# Reading a minibinder's interface with a Paenibacillus DUF1048 protein

Our target was a DUF1048 domain-containing protein from Paenibacillus: MTLRDIFEGKKKWRAHVARVKALPREYQTVYAEIQKYLFKAGPAEVTEGNDLLAGILDLFEEGAGMGKGVLEVTGRDVAAFCDDLIKESSL

Our starting point was this 92-residue minibinder: MEEKKESKKERKKLKKSLRLILEAIKNGSGETVFKLIRKLAKRHRNSEQGYIAIAKLKVIFKRAMKKNGFEGKEARKKMIKIAKRAIKRFES

Predicted starting complex, target first:
């Protein structure tokens, strides 16, 4: 089961990918690491993981629009950022 | 990351902002809460800890609102619980 499956088909998945590719390079790098992290450590349900990714993408677009570096949005410990989101989303 | 050295004043400002968000959750619509969160994130844009805390809360709230809704007494109670717990975790 892939991220594509929970974006309800090819059109929504392509739109999501296009948004990620439009981010500054440093954001794209951290976003990819977050995807890997959530796949390994995140919620068992792929749908819940992709909901977090959608929220993170929104946040990254906003931060980039403010001229912030990606670690100014997530904090220096990206894994801790993800863990906080996972913990509160599971409860 | 080392924060700027107004940390005590910025921590107090952040606590006020987080309590405004909680009050909006208690009394407002989901849309009103989301607009407030966006406004407060901008207000804290130069506070590394403050911005990150509000950013995390925004993601959590958006996800929780999608999952639980914001209509009805029980959904609102869940949203308040989530917000209180997140606020306590994210305060310095």

The site was mostly helical. On the target, nonpolar L59, M66, V73, F81 and L85 lay among acidic E48, D51, D58, E62, D84 and E88, and the binder met them mainly with its third and fourth helices.

Every structure here, and every gain, loss or draw, was computed rather than measured. Each mutant was built on the baseline, the best design up to that point, and replaced it only if predicted to be better.

## 1. M1→R and R63→K

Looking at M1→R with R63→K, the predicted binding verdict was probably unfavorable. Binder position 1 had no lasting target contact either way. On helix 3, lysine kept arginine's salt bridge to target E48 and its packing against D51 and S89, and added L52. These contacts offered no obvious reason for a loss.

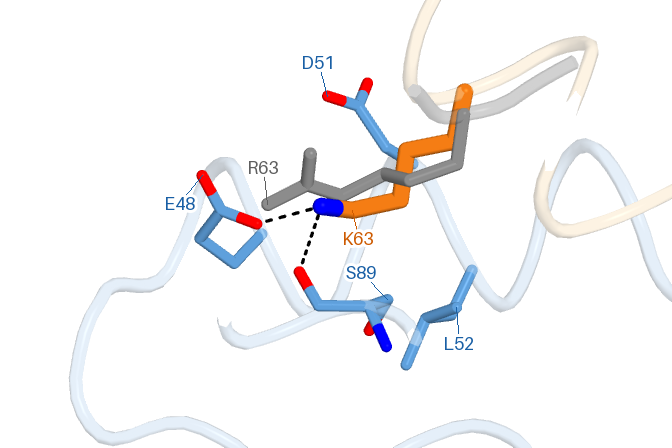
R63→K beside target E48, D51, L52 and S89, with the old side chain gray, the new one orange and the target blue. The close-ups each come from a single predicted structure, whose polar contacts are dashed; the description keeps to bonds found in a majority of the models.

## 2. E48→R and Y51→F

The thing to know about E48→R with Y51→F is that the pair greatly weakened the predicted interaction. Binder E48 had grazed target E72, while arginine found no steady partner. F51 kept tyrosine's contacts with target M66, K68 and V73 and added L59, but binder I52 lost target G75. Such modest shifts hardly explained so large a drop.

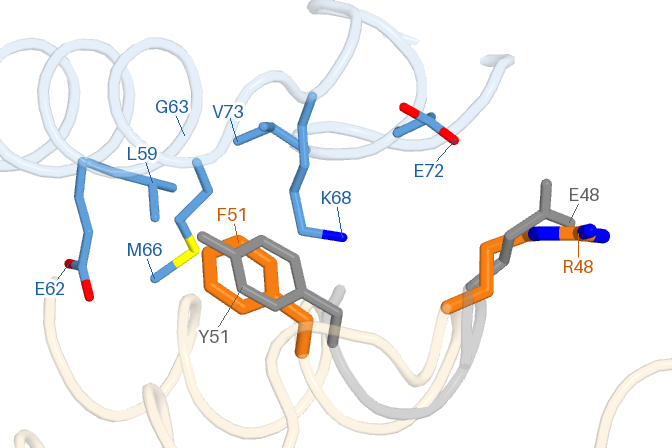
Y51→F and E48→R, with target L59, M66, K68, E72 and V73.

## 3. K56→H and R63→K

In terms of predicted binding, K56→H with R63→K was neither a gain nor a loss. Binder K56 had lain against target F81 and L85 and formed a salt bridge with D84. Histidine kept F81, touched T74 and hydrogen-bonded to the V73 backbone, perhaps making up for the lost charge pair. K63 behaved as before.

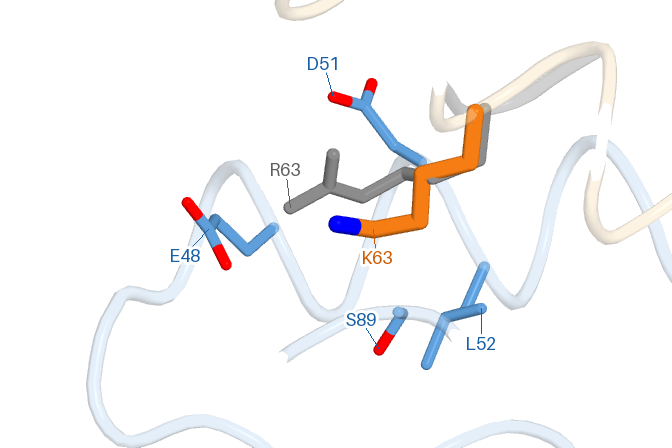
R63→K, with target E48, D51, L52 and S89.

## 4. R38→N and Y51→D

Now, when it came to R38→N with Y51→D, predicted binding got worse. Neither residue at binder position 38 held a steady contact. D51 traded the ring's packing on target M66, K68 and V73 for a salt bridge to K68, and binder R45 lost its backbone hydrogen bond to that same lysine. A short, charged side chain probably covered this greasy patch poorly.

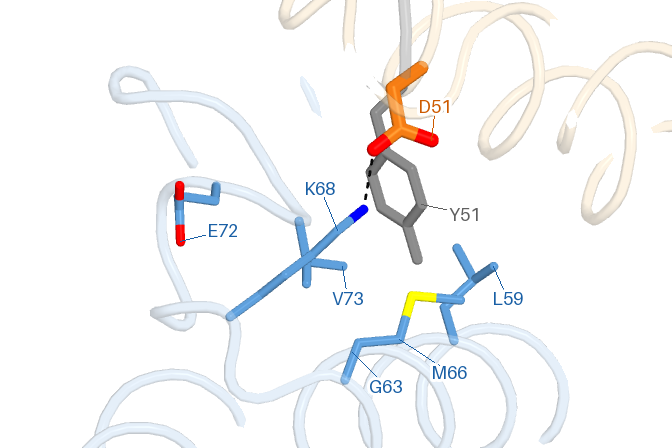
Y51→D, with target M66, K68 and V73.

## 5. I82→F and F90→L

Looking at I82→F with F90→L, the computed verdict was unfavorable. On binder helix 4, F82 settled against target E88, which isoleucine had only brushed. However, L90 lost the contact that phenylalanine had made with target D84. The ring at 90 may have been worth more than the new one at 82.

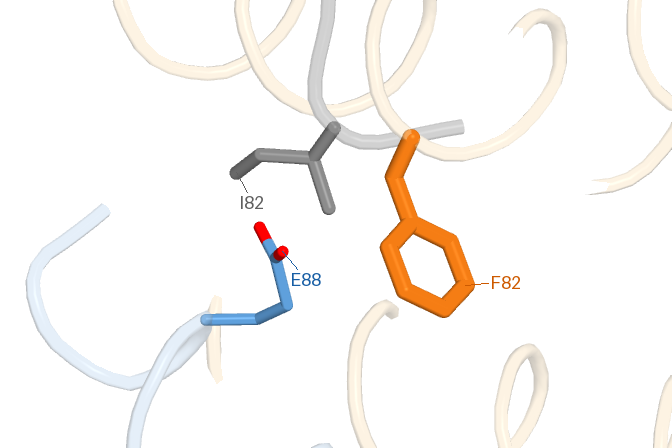
I82→F beside target E88, with the old binder laid onto the new pose.

## 6. E48→K and Y51→F

The thing to know about E48→K with Y51→F is that it weakened the modelled interaction. Binder K48 only skimmed target E72, with no salt bridge. F51 again added target L59, and binder I52 again lost target G75. Both this mutant and the second combined a positive charge at 48 with F51, so we could not yet separate the two.

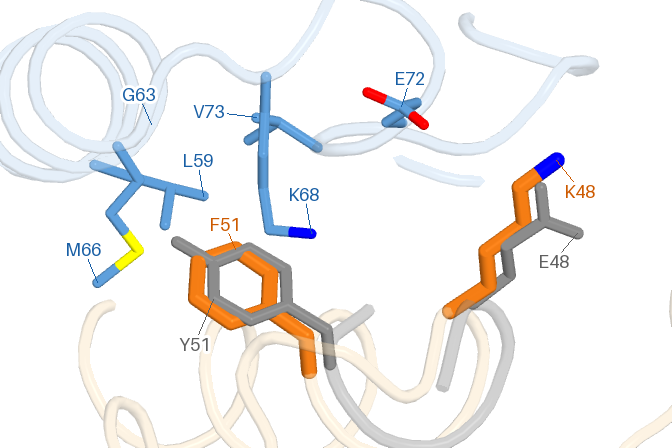
Y51→F and E48→K, with target L59, M66, K68, E72 and V73.

## 7. A55→G and K58→M

In terms of predicted binding, A55→G with K58→M was an improvement over the baseline. Binder position 58 gave up a salt bridge with target E62 and laid its methionine against target L59, which glycine at 55 now scarcely reached. Binder V59 gained target I56, and binder I82 gained target L91. Removing a methyl group may have let the helix settle closer, although neither substitution was tested alone. Both entered the baseline.

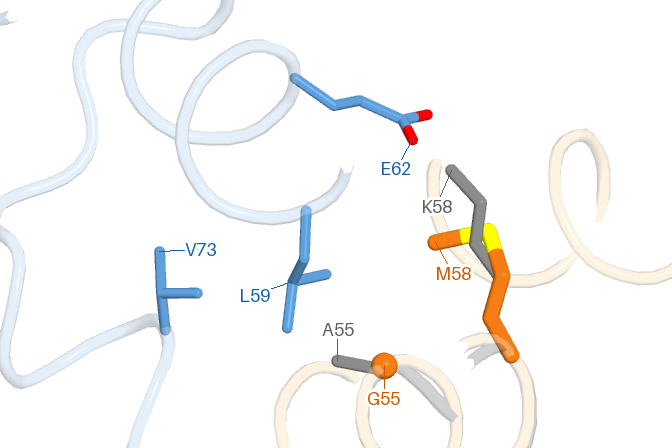
K58→M and A55→G, with target L59, E62 and V73.

## 8. M58→L and K62→Y

Now, when it came to M58→L with K62→Y, predicted binding got much worse. Leucine made only glancing contact with target L59. Y62 rested on target A54 and G55 but gave up lysine's salt bridge to D58, and binder K66 lost its bridge to target D51. Uncoupling this acidic stretch was a plausible cause.

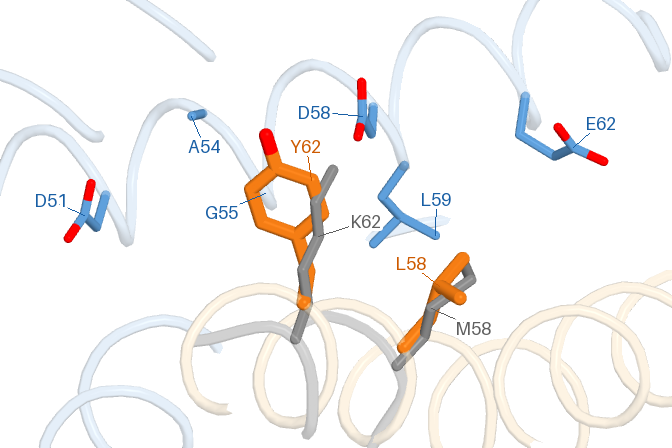
K62→Y and M58→L, with target D51, A54, G55, D58 and L59.

## 9. A41→L and Y51→F

Looking at A41→L with Y51→F, the predicted binding verdict was favorable. On binder helix 2, alanine had made no steady contact, whereas leucine reached target L59 and E62, plausibly extending the buried surface. F51 preserved the contacts with target M66, K68 and V73. Its presence here cast suspicion on the positive residues at binder position 48 in the earlier pairs, though the background had changed. We carried both substitutions forward.

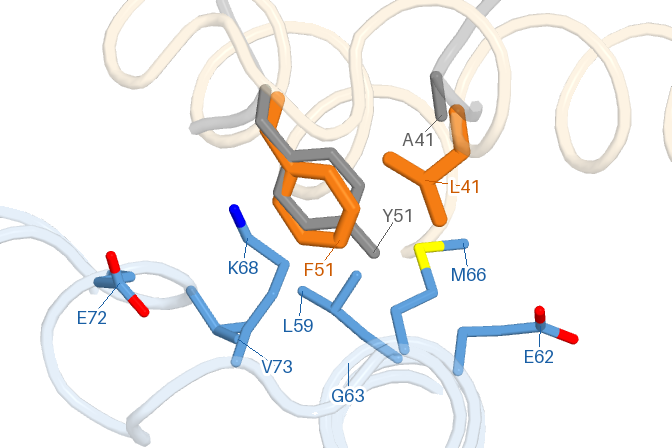
Y51→F and A41→L, with target L59, E62, M66, K68 and V73.

## 10. V59→A and A86→V

The thing to know about V59→A with A86→V is that it sharply weakened the predicted interaction. Binder V59 had nestled among target G55, I56, L59 and L85. Alanine retained only I56 and L85, probably leaving a hollow in the middle of the interface. Binder position 86 lost just a faint contact with target E88.

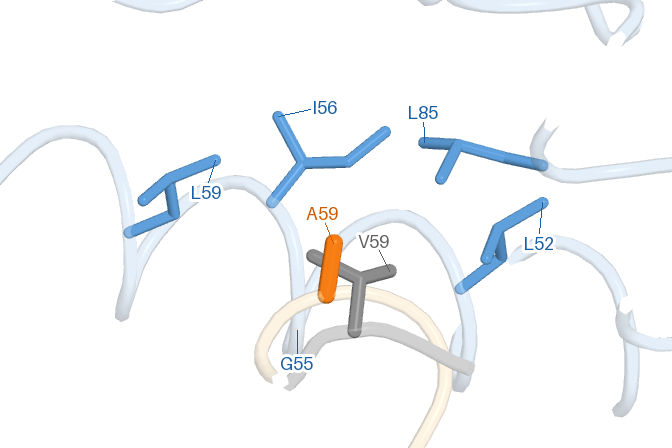
V59→A, with target G55, I56, L59 and L85.

## 11. R63→F and A64→H

In terms of computed binding, R63→F with A64→H came out about level with the baseline. F63 lost the salt bridge to target E48 but packed against V46, D51, L52 and S89. H64, where alanine had been idle, hydrogen-bonded to the backbone of target E88 and touched S89. The new contacts may have offset the old.

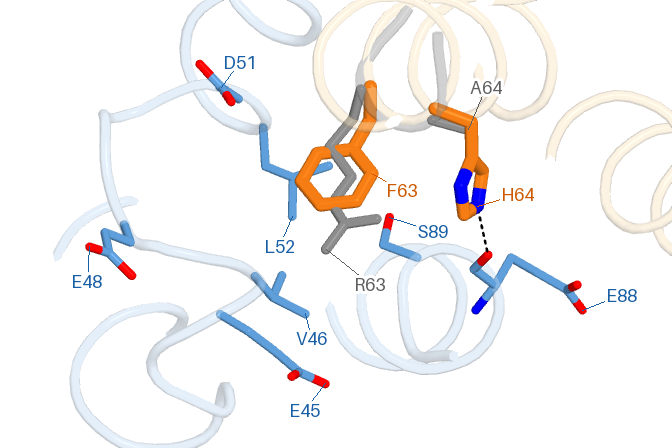
R63→F and A64→H, with target V46, E48, D51, L52, E88 and S89.

## 12. G55→T and F90→L

Now, when it came to G55→T with F90→L, predicted binding fell steeply. Threonine touched target L59 and hydrogen-bonded to the V73 backbone, yet binder L41 and M58 both lost their hold on that leucine. The added bulk may have wedged the surfaces apart. L90 also lost target D84 again, so either substitution could have contributed.

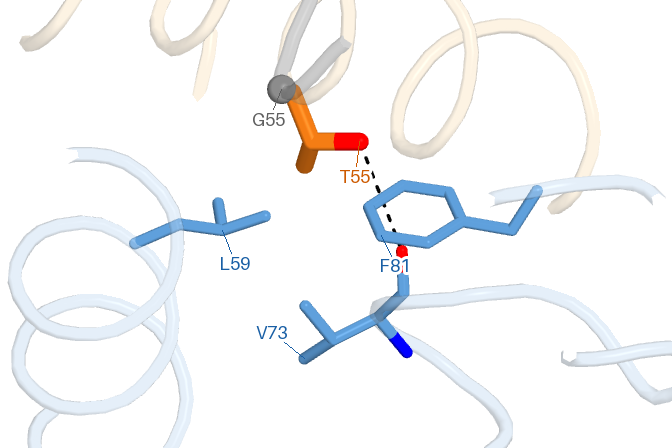
G55→T, with target L59, V73 and F81.

## 13. K42→R and M58→L

Looking at K42→R with M58→L, the predicted verdict was neutral. On binder helix 2, arginine leaned on target M66 just as lysine had. L58 kept target L59 while losing D58. That tolerance suggested K62→Y had been the costlier half of the eighth mutant.

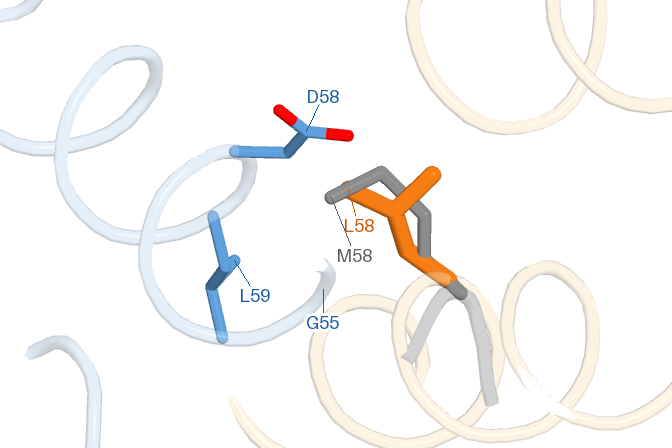
M58→L, with target G55, D58 and L59.

## 14. I60→M and R63→K

The thing to know about I60→M with R63→K is that it left the modelled interaction about the same. Methionine covered target L85 and E88 as isoleucine had. K63 kept the salt bridge to target E48, though not the hydrogen bond to the S89 backbone. Both replacements largely preserved the local chemistry, which probably explained the draw.

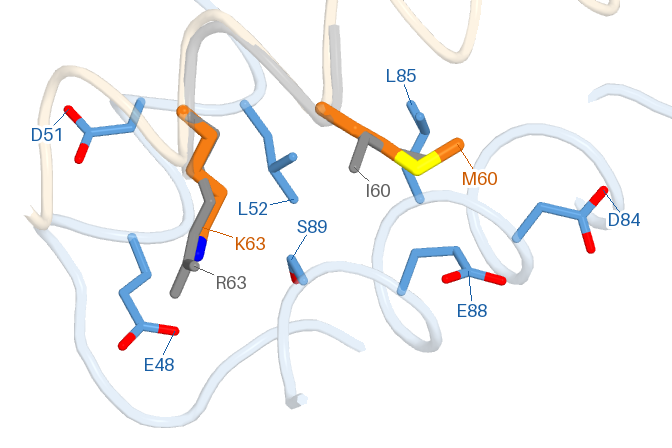
R63→K and I60→M, with target E48, D51, L52, L85, E88 and S89.

## 15. K42→Y and M58→A

In terms of predicted binding, K42→Y with M58→A was neither a step forward nor a step back. Y42 still rested on target M66, while A58 lost methionine's contacts with target D58 and L59. So methionine's packing looked dispensable here, perhaps because binder L41 also covered target L59.

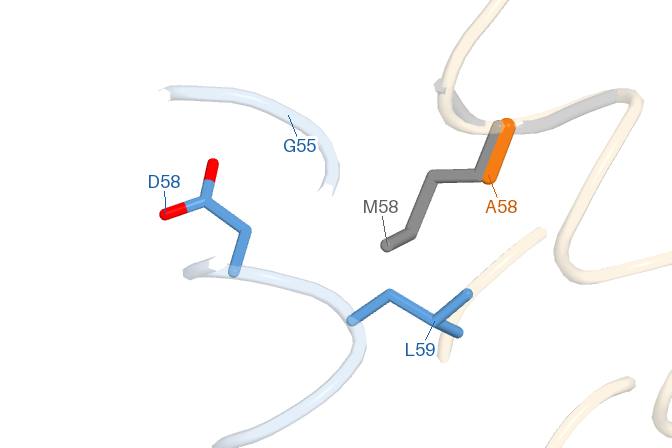
M58→A, with target G55, D58 and L59.

## 16. R45→D and G55→F

Now, when it came to R45→D with G55→F, predicted binding got far worse. The complex could not be modelled with confidence, so there were no new contacts to read. Binder R45, in a loop, had packed on target M66 and hydrogen-bonded to its backbone and to K68. Aspartate may have disturbed that grip, and a ring at binder position 55 may simply not have fitted.

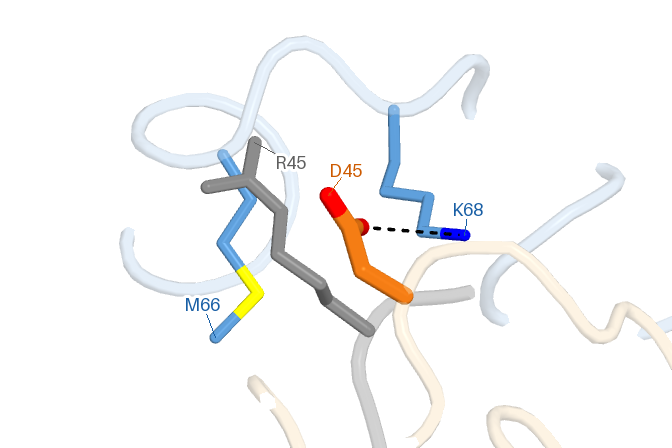
R45→D, with target M66 and K68.

## 17. R45→Y and A86→N

Looking at R45→Y with A86→N, the predicted binding verdict was unfavorable. Y45 retained the hydrogen bonds to target M66 and K68 and packed against both, while N86, like alanine, only grazed target E88. Elsewhere, binder L41 lost target L59, and binder R89 lost its salt bridge to target D84. Any cost thus seemed indirect, and the baseline stood.

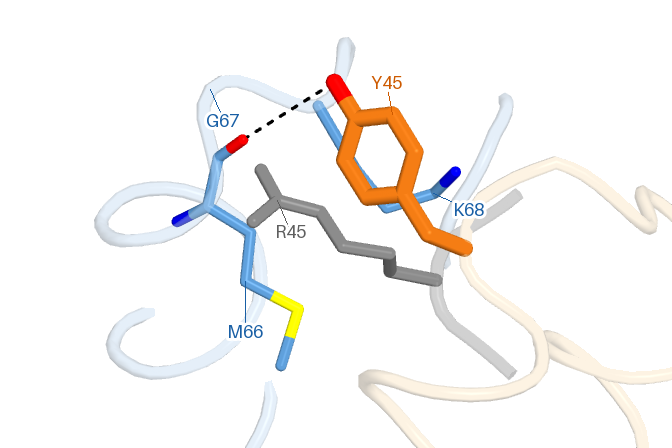
R45→Y, with target M66, G67 and K68.

## What this target wants

The best design was the ninth mutant, which carried A41→L, Y51→F, A55→G and K58→M and was predicted to bind far better than the start: MEEKKESKKERKKLKKSLRLILEAIKNGSGETVFKLIRKLLKRHRNSEQGFIAIGKLMVIFKRAMKKNGFEGKEARKKMIKIAKRAIKRFES

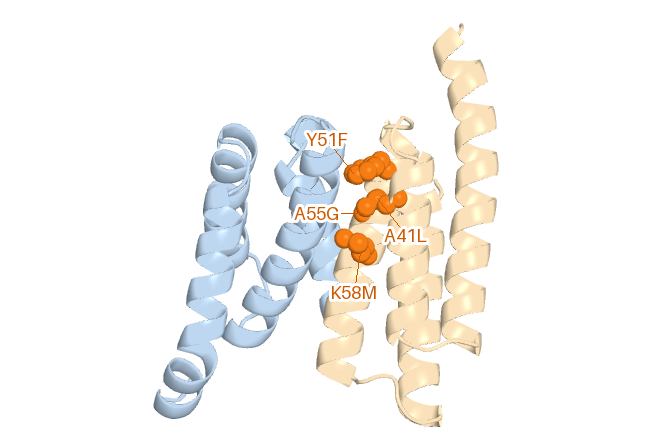
The final complex, with the target pale blue, the binder pale orange and the side chains that differ from the start as orange spheres.

The predictions favored a snug nonpolar center. On the binder, that meant valine at 59 against target I56, L59 and L85, leucine at 41 reaching target L59, an aromatic ring at 51 over target M66 and V73, and glycine at 55.

Around that center, the favored design matched positive side chains to the target's acids: binder R38 to E62, K56 to D84, K62 to D58, K66 to D51, R63 and K67 to E48, and R85 and R89 to E88. Binder R45 held the target's M66 to K68 stretch, and binder F90 covered target D84. Binder positions 42, 56, 58, 60 and 63 accepted alternatives in at least one pairing.

Because substitutions always came in pairs, the warnings remain inferences. On the binder, the predictions argued against bulk at 55, a smaller side chain at 59, aspartate at 51, a positive charge at 48, and replacing R45, K62 or F90.